Mutations in a nanobody directed at a Neisseria MoaD/ThiS family protein

The target was a MoaD/ThiS family protein from Neisseria.

Target sequence: MITILYFGVLKQQLNTEREEINWSGGTGSELLALLNSRGGEWAQYLNTQYIFRLVINKKISSWNDIIPDNAEVGFLPPVTGG

Starting nanobody, numbered sequentially rather than by an antibody scheme: QVQLQESGGGLVQAGGSLRLSCTTSGLEGPLVAGSWFRQAPGEEREFVGAIVVSSGTTDYADSVKGRFTISRDNAKNTFYLQMNSLKTEDTAVYYCAAIGLSPRDPGELQKYWGQGTQVTVSS

Predicted complex (target, then binder):
Amino acid sequence: MITILYFGVLKQQLNTEREEINWSGGTGSELLALLNSRGGEWAQYLNTQYIFRLVINKKISSWNDIIPDNAEVGFLPPVTGG
Amino acid sequence: QVQLQESGGGLVQAGGSLRLSCTTSGLEGPLVAGSWFRQAPGEEREFVGAIVVSSGTTDYADSVKGRFTISRDNAKNTFYLQMNSLKTEDTAVYYCAAIGLSPRDPGELQKYWGQGTQVTVSS
């Protein structure tokens, strides 16, 4: 089980601030693929090539980094003034 | 050229079972996730479930939890949808989808769709 946090415009567009999912380990790219597999708003807003930052346990991370079980994972949109 | 081939659709009575298969070929990078969608006449395509190929982690729509199971056979480049306790409401065209990674950009996802296979559940 991992906790996923959505920040900024992602929270608003997905109408979701946080969720818990079953997770057996894997990379940030694999989590992104799982969430994108839902289609709809998930594929529309979590399907960017270069503007998200991935945060694992409060550390800015890369898409190849392993997300362990019980992790807290954040998806951050690009930060702009406001 | 990437191809996804669904099989296993057909006609079944309510309460019955079917197993759909999706075989992938032609991907240049690794397959990361496989998923199933369905679309009934006059409706939008609906998520059914997905599997992360490496770990076997699955996610399902609430409407199918406990009745449908996704599995994979990585040696055959195939993932499956086992549908049990079928209801007439499950009648739809079922599509598989595959998500791969770009070999050069691990944050870039590549999506591919199958052609669909009809599942009809009669009462």

All structures and binding outcomes were computed, not measured.

Round 1 changed binder glycine 100 to leucine and glutamate 108 to aspartate, both CDR3 positions without a consistent target contact. The variant was predicted to perform like the starting nanobody, which remained the working design. Leu100 stayed clear of the target, Asp108 grazed target Thr48, and binder Pro106 gained packing against target Trp63. Both positions were probably too peripheral to matter much.

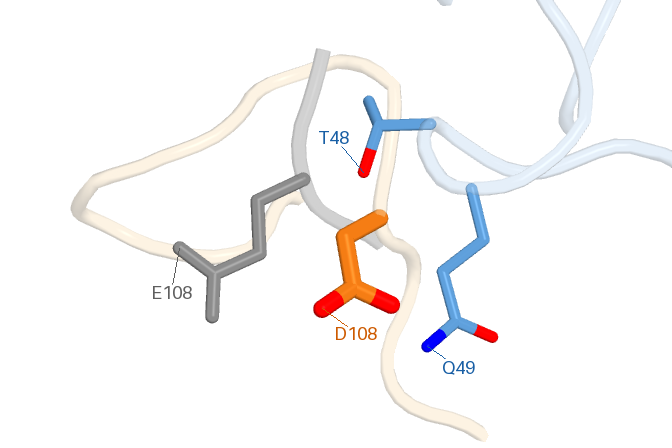
Glutamate 108 to aspartate, with the old side chain in gray, the new one in orange, and target Thr48 and Gln49 in blue. Here and below, any dashes link polar atoms that lie close in one sampled model; only those that persist from model to model count as bonds in the text.

Round 2 changed aspartate 59 to threonine in CDR2 and leucine 109 to methionine in CDR3. Asp59 had formed a salt bridge with target Arg38, and Leu109 had rested against target Leu32, Ala33 and Asn36. The prediction was a worse binder, and the pair was dropped. No reliable binding geometry emerged. Threonine lacks the charge that complemented Arg38, although the more flexible methionine may also have contributed.

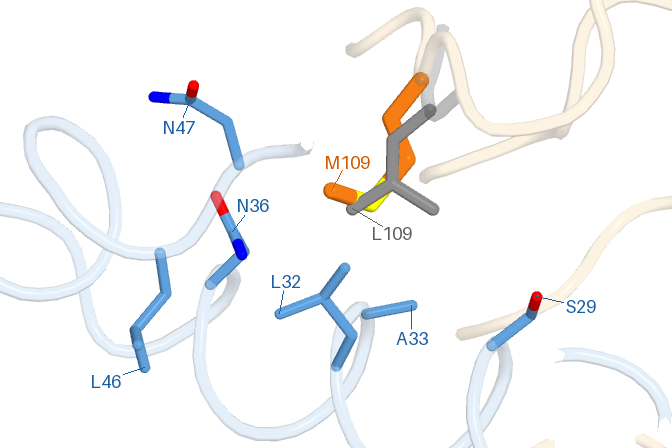
Leucine 109 to methionine, with target Leu32, Ala33 and Asn36.

Round 3 changed valine 32 to arginine in CDR1, and isoleucine 99 and proline 106 to tyrosine in CDR3. On the target, Val32 had touched Glu30 and Ala33, Ile99 had touched Ala33 and Ser37, and Pro106 had contacted Asn64 and made a backbone hydrogen bond to Ser29. Modelled binding was likely on par with the working design, which was retained. Arg32 lay against target Glu30 and Tyr99 against Ser37, while Tyr106 brushed target Tyr50. Binder Ser55 gained packing on target Ser24 and Gly25 and a hydrogen bond to the Gly25 backbone, perhaps offsetting the lost contacts.

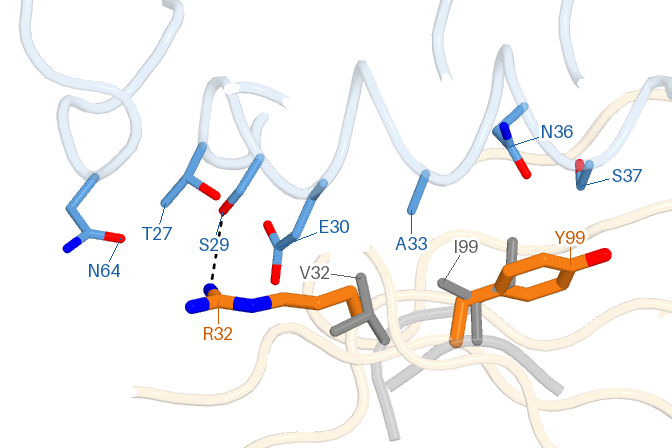
Isoleucine 99 to tyrosine and valine 32 to arginine, with target Glu30, Ala33 and Ser37.

Round 4 changed binder alanine 33 to histidine in CDR1, and serine 55 to glutamine and threonine 57 to valine in CDR2. The alanine had lightly touched target Ala33 and Ser37, and the serine target Ser24 and Gly25. Thr57 had packed against target Trp23 and hydrogen bonded to Ser24. The computed interface was likely far worse than that of the working design, and the set was discarded. The variant could not be placed with confidence. Histidine may have crowded the target helix, and valine lacked threonine's hydrogen-bonding hydroxyl.

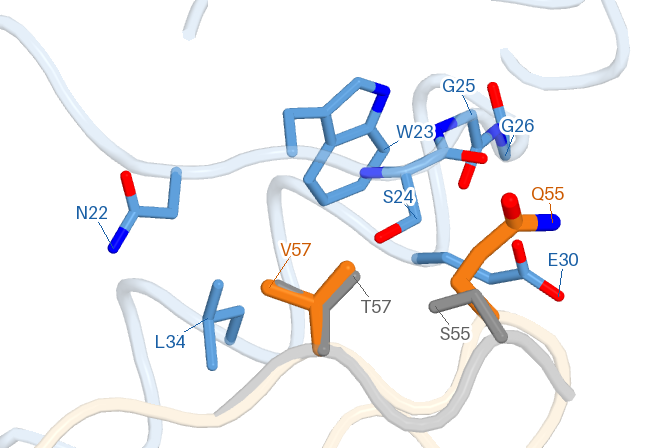
Threonine 57 to valine and serine 55 to glutamine, overlaid on the earlier design's pose, with target Trp23, Ser24 and Gly25.

Round 5 changed valine 32 to phenylalanine, beside target Glu30 and Ala33, and serine 55 to aspartate, at the edge of target Ser24 and Gly25. Following these mutations, the complex showed impaired predicted binding, and neither was kept. Its contacts were uncertain. A rigid ring may have fitted poorly against the helix, or the added negative charge may have been unfavorable near Glu30.

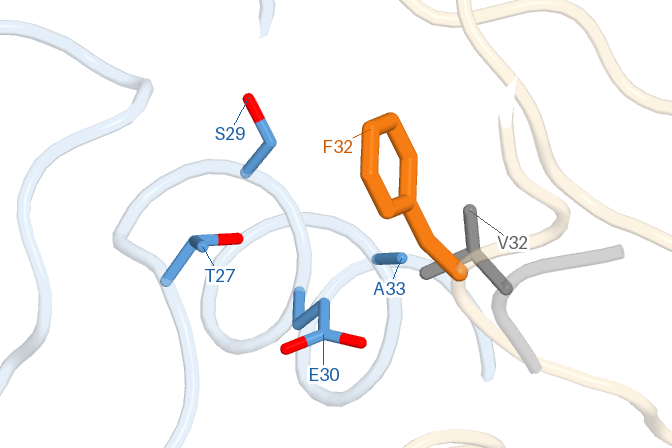
Valine 32 to phenylalanine, with target Ser29, Glu30 and Ala33.

Round 6 changed serine 55 to glutamate and threonine 57 to alanine, which had together faced the target loop from Trp23 to Gly25. Introducing them left predicted affinity about unchanged, and the working design stood. Glu55 packed against target Gly25 and Gly26, while Ala57 kept the Trp23 contact without the hydrogen bonds to Ser24. Binder Val52, Asp59 and Asp105 gained contacts with target Trp23, Leu34 and Tyr50, respectively, and binder Leu109 lost target Ala33. The Thr57 hydrogen bonds therefore seemed replaceable, at least when other contacts formed.

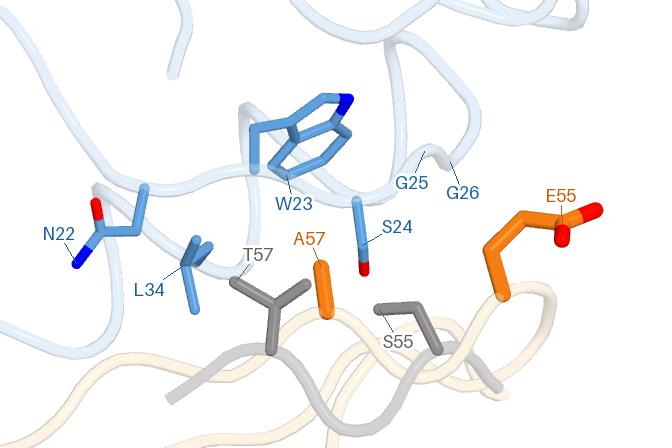
Threonine 57 to alanine and serine 55 to glutamate, with target Trp23, Ser24, Gly25 and Gly26.

Round 7 changed binder alanine 33 to asparagine, aspartate 59 to serine and isoleucine 99 to leucine. The alanine and isoleucine had faced target Ala33 and Ser37, and the aspartate had paired with target Arg38. The variant was predicted to underperform the working design by a wide margin and was rejected. No dependable pose was found. Removing the salt bridge was a plausible cause, as was reshaping the surface that met the helix.

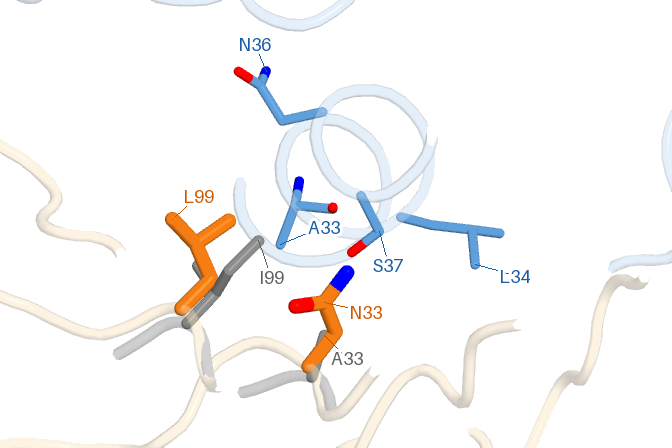
Isoleucine 99 to leucine and alanine 33 to asparagine, overlaid on the earlier design's pose, with target Ala33, Asn36 and Ser37.

Round 8 changed threonine 57 to leucine, at target Trp23 and Ser24, and leucine 109 to tryptophan, at target Leu32, Ala33 and Asn36. The predicted result was a much worse binder, which was set aside. Its position on the target was unresolved. Tryptophan may have been too bulky for the space Leu109 filled, and leucine may have crowded the target loop.

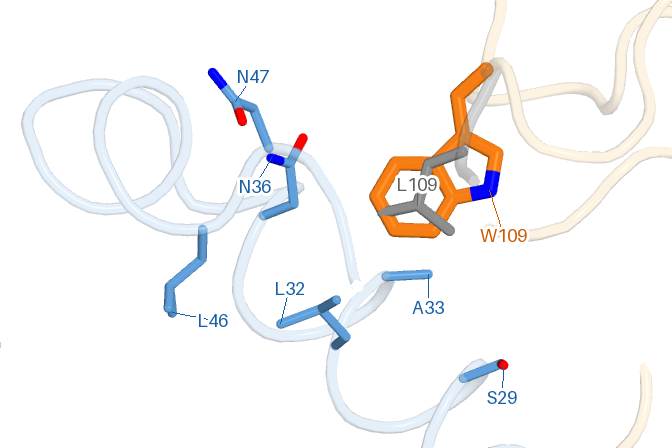
Leucine 109 to tryptophan, with target Leu32, Ala33 and Asn36.

Round 9 changed valine 52 to leucine in CDR2 and glycine 107 to proline in CDR3. Val52 had packed against target Glu30 and Leu34, while Gly107 had skimmed target Ser29, Leu32, Thr48 and Trp63. In the prediction this was likely a better binder, and it became the working design. Leu52 kept both contacts and also reached target Trp23, whereas Pro107 made no consistent contact. The longer side chain may have filled the hydrophobic space between Trp23 and Leu34, and proline may have stiffened CDR3, but their effects were not separated.

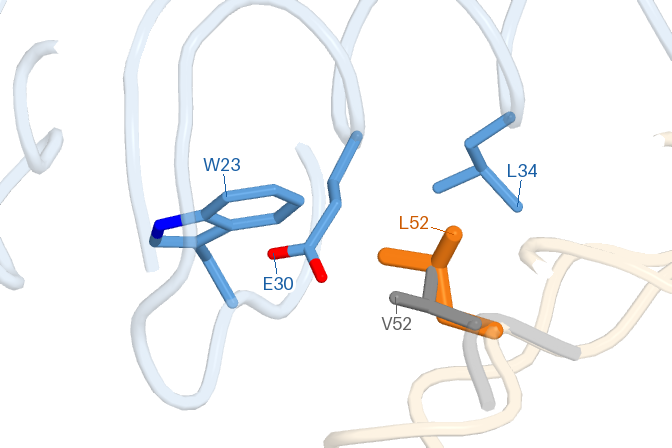
Valine 52 to leucine, with target Trp23, Glu30 and Leu34.

Round 10 changed alanine 50 to glutamate and leucine 52 to isoleucine in CDR2. Ala50 had just reached target Leu34 and Ser37, and Leu52 had contacted target Trp23, Glu30 and Leu34. The modelled interface was likely far poorer than that of the working design, and the pair was dropped. No contacts could be assigned reliably. Glutamate may have buried a charge in a tight space, and isoleucine, which branches nearer the backbone, may have packed less well.

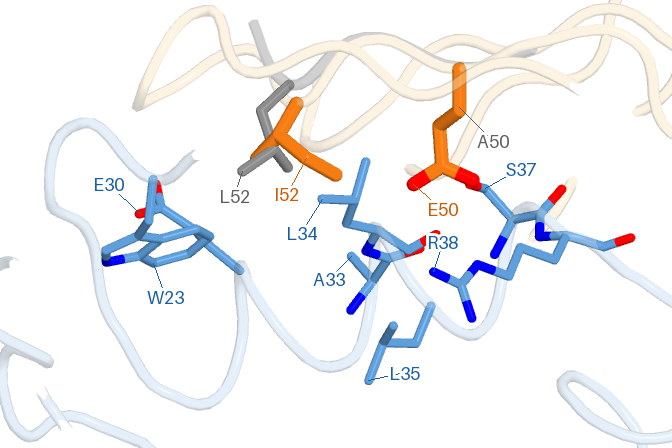
Leucine 52 to isoleucine and alanine 50 to glutamate, overlaid on the earlier design's pose, with target Trp23, Glu30, Leu34 and Ser37.

Round 11 changed serine 35 to threonine in CDR1 and isoleucine 99 to proline. Ser35 had grazed target Ser37, and Ile99 had covered target Ala33, Asn36 and Ser37. After these mutations, predicted binding was severely impaired, and neither was adopted. The complex had no well-defined arrangement. Proline may have distorted the base of CDR3, and threonine's extra methyl group may have lacked room.

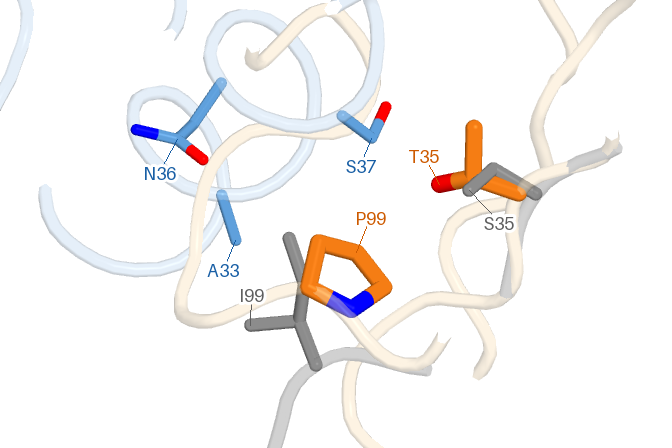
Isoleucine 99 to proline and serine 35 to threonine, overlaid on the earlier design's pose, with target Ala33, Asn36 and Ser37.

Round 12 changed leucine 52 to serine and, in CDR3, lysine 111 to histidine. Leu52 had sat among target Trp23, Glu30 and Leu34, and Lys111 had hydrogen bonded to the backbone of target Asn36. Introducing the pair decreased predicted affinity, so the working design was retained. Ser52 only brushed Glu30 and Leu34, while His111 packed against Asn36 and hydrogen bonded to it. Lost hydrophobic packing at position 52 seemed the likelier cause, though it was not tested alone.

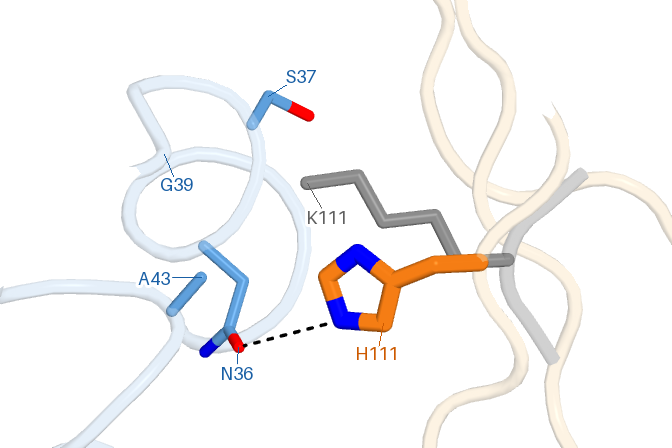
Lysine 111 to histidine, with target Asn36, Ser37 and Gly39.

Round 13 changed alanine 50 to histidine, aspartate 59 to alanine and isoleucine 99 to valine. On the target, Ala50 had bordered Leu34 and Ser37, Asp59 had paired with Arg38, and Ile99 had touched Ala33, Asn36 and Ser37. The binder bearing them fell far short of the working design in predicted binding and was discarded. Its placement was unreliable. Crowding at position 50, loss of the salt bridge and reduced packing at position 99 could each have contributed.

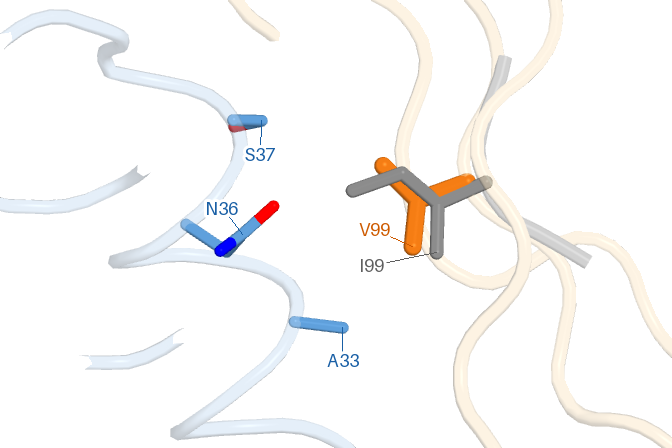
Isoleucine 99 to valine, with target Ala33, Asn36 and Ser37.

Round 14 changed valine 32 to phenylalanine, where the contact had been target Glu30, and alanine 50 to methionine, near target Leu34 and Ser37. The prediction was a far worse binder, and neither mutation was carried forward. No clear binding mode emerged. Glutamate, histidine and methionine at position 50 had all accompanied large losses, suggesting limited room there, although each had come with other mutations.

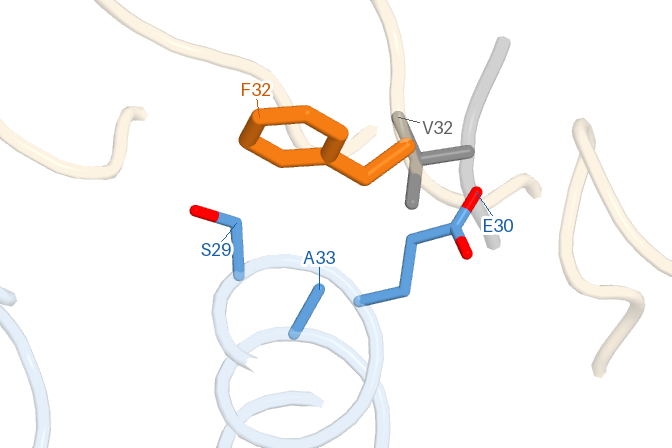
Valine 32 to phenylalanine, with target Ser29, Glu30 and Ala33.

Round 15 changed serine 54 to arginine in CDR2, and glycine 100 to leucine and leucine 101 to methionine in CDR3. Ser54 had hydrogen bonded to target Glu30, while the other two had no persistent contact in the working design. The variant was modelled as a likely better binder and became the new working design. Arg54 packed against Glu30 and formed a salt bridge with it, Met101 met target Ser29, and Leu100 remained unengaged. Charge pairing with the helix glutamate was a plausible benefit, but the gain belonged to the three mutations together.

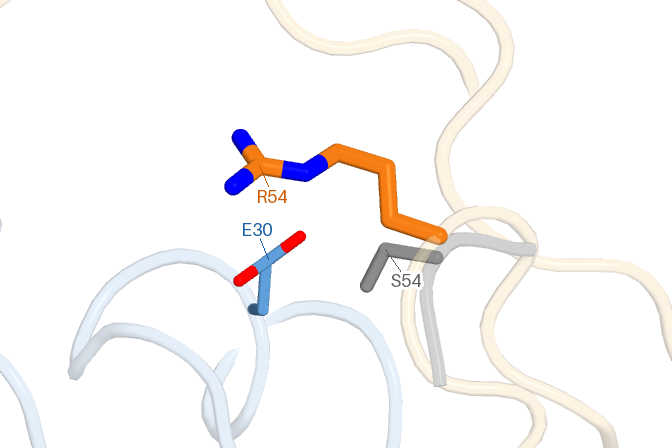
Serine 54 to arginine, with target Glu30.

Round 16 changed valine 32 to isoleucine and serine 35 to glutamate. Val32 had rested on target Glu30 and Ala33, and Ser35 had lightly touched target Ser37. The computed interface was likely much worse than that of the working design, and the pair was rejected. The model gave no trustworthy contacts. A long, charged side chain at position 35 may have been hard to accommodate against the helix, though an effect of isoleucine could not be excluded.

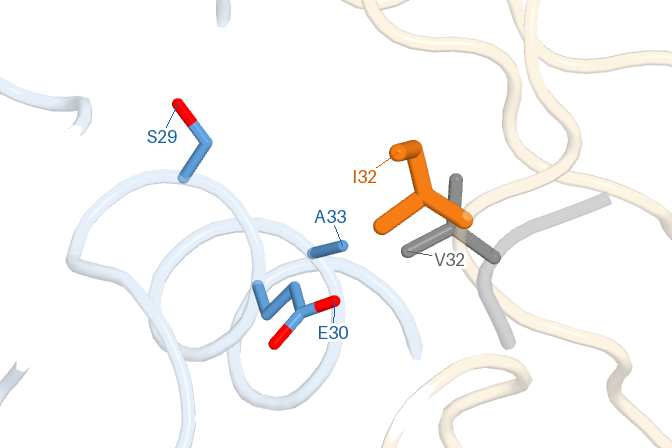
Valine 32 to isoleucine, with target Ser29, Glu30 and Ala33.

Round 17 changed serine 102 to aspartate and lysine 111 to threonine in CDR3. Ser102 had made no stable contact, and Lys111 by then only skirted target Asn36, Ser37 and Gly39. Following these mutations, the complex showed improved predicted binding, and both were kept. Neither new residue engaged the target consistently, and binder Ile99 lost its packing against target Ala33 and Asn36. The contacts did not explain the gain.

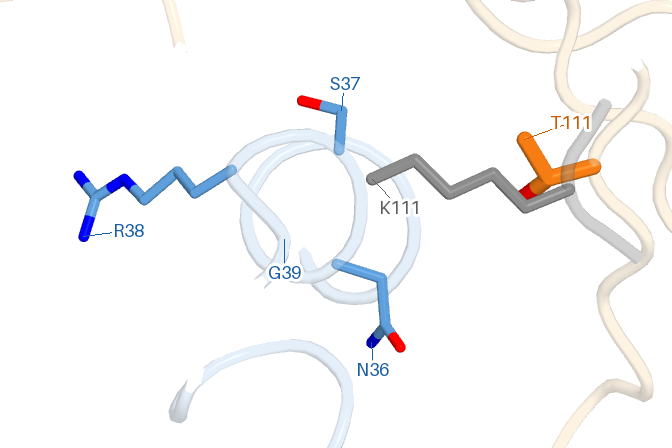
Lysine 111 to threonine, with target Asn36, Ser37, Arg38 and Gly39.

The best design overall came from round 17 and carried Leu52, Arg54, Leu100, Met101, Asp102, Pro107 and Thr111. It was predicted to bind far better than the starting nanobody, with moderate confidence in the modelled interface.

Final sequence: QVQLQESGGGLVQAGGSLRLSCTTSGLEGPLVAGSWFRQAPGEEREFVGAILVRSGTTDYADSVKGRFTISRDNAKNTFYLQMNSLKTEDTAVYYCAAILMDPRDPPELQTYWGQGTQVTVSS

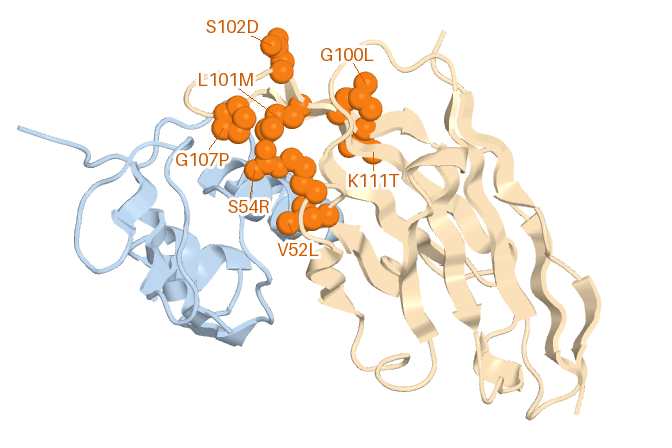
The whole final complex, with the target in pale blue, the binder in pale orange and side chains that differ from the start as orange spheres.

The predictions favored a binder that covered the target helix from Ser29 to Arg38 with hydrophobic side chains and placed a complementary charge at each end: Arg54 against target Glu30, and Asp59 against target Arg38. Binder Leu52 spanned target Trp23 and Leu34, while framework Phe37 and Phe47 packed around target Arg38. The aliphatic binder residues Val32, Ile99 and Leu109 lined the helix, and Met101 met target Ser29. On the flanks, binder Ser55 and Thr57 lay against the target loop at Trp23 and Ser24, and binder Asp105, Pro106 and Pro107 gathered on target Trp63.

The predictions disfavored variants that removed the negative charge at binder position 59, enlarged the small residues at 33, 35 or 50, replaced Leu52 with serine or isoleucine, or replaced Leu109 with methionine or tryptophan. Phenylalanine or isoleucine at 32, valine or leucine at 57, and leucine, valine or proline at 99 also appeared only in poorer variants, although Arg32, Ala57 and Tyr99 were tolerated. Because every round combined mutations, these preferences remained inferences about individual positions.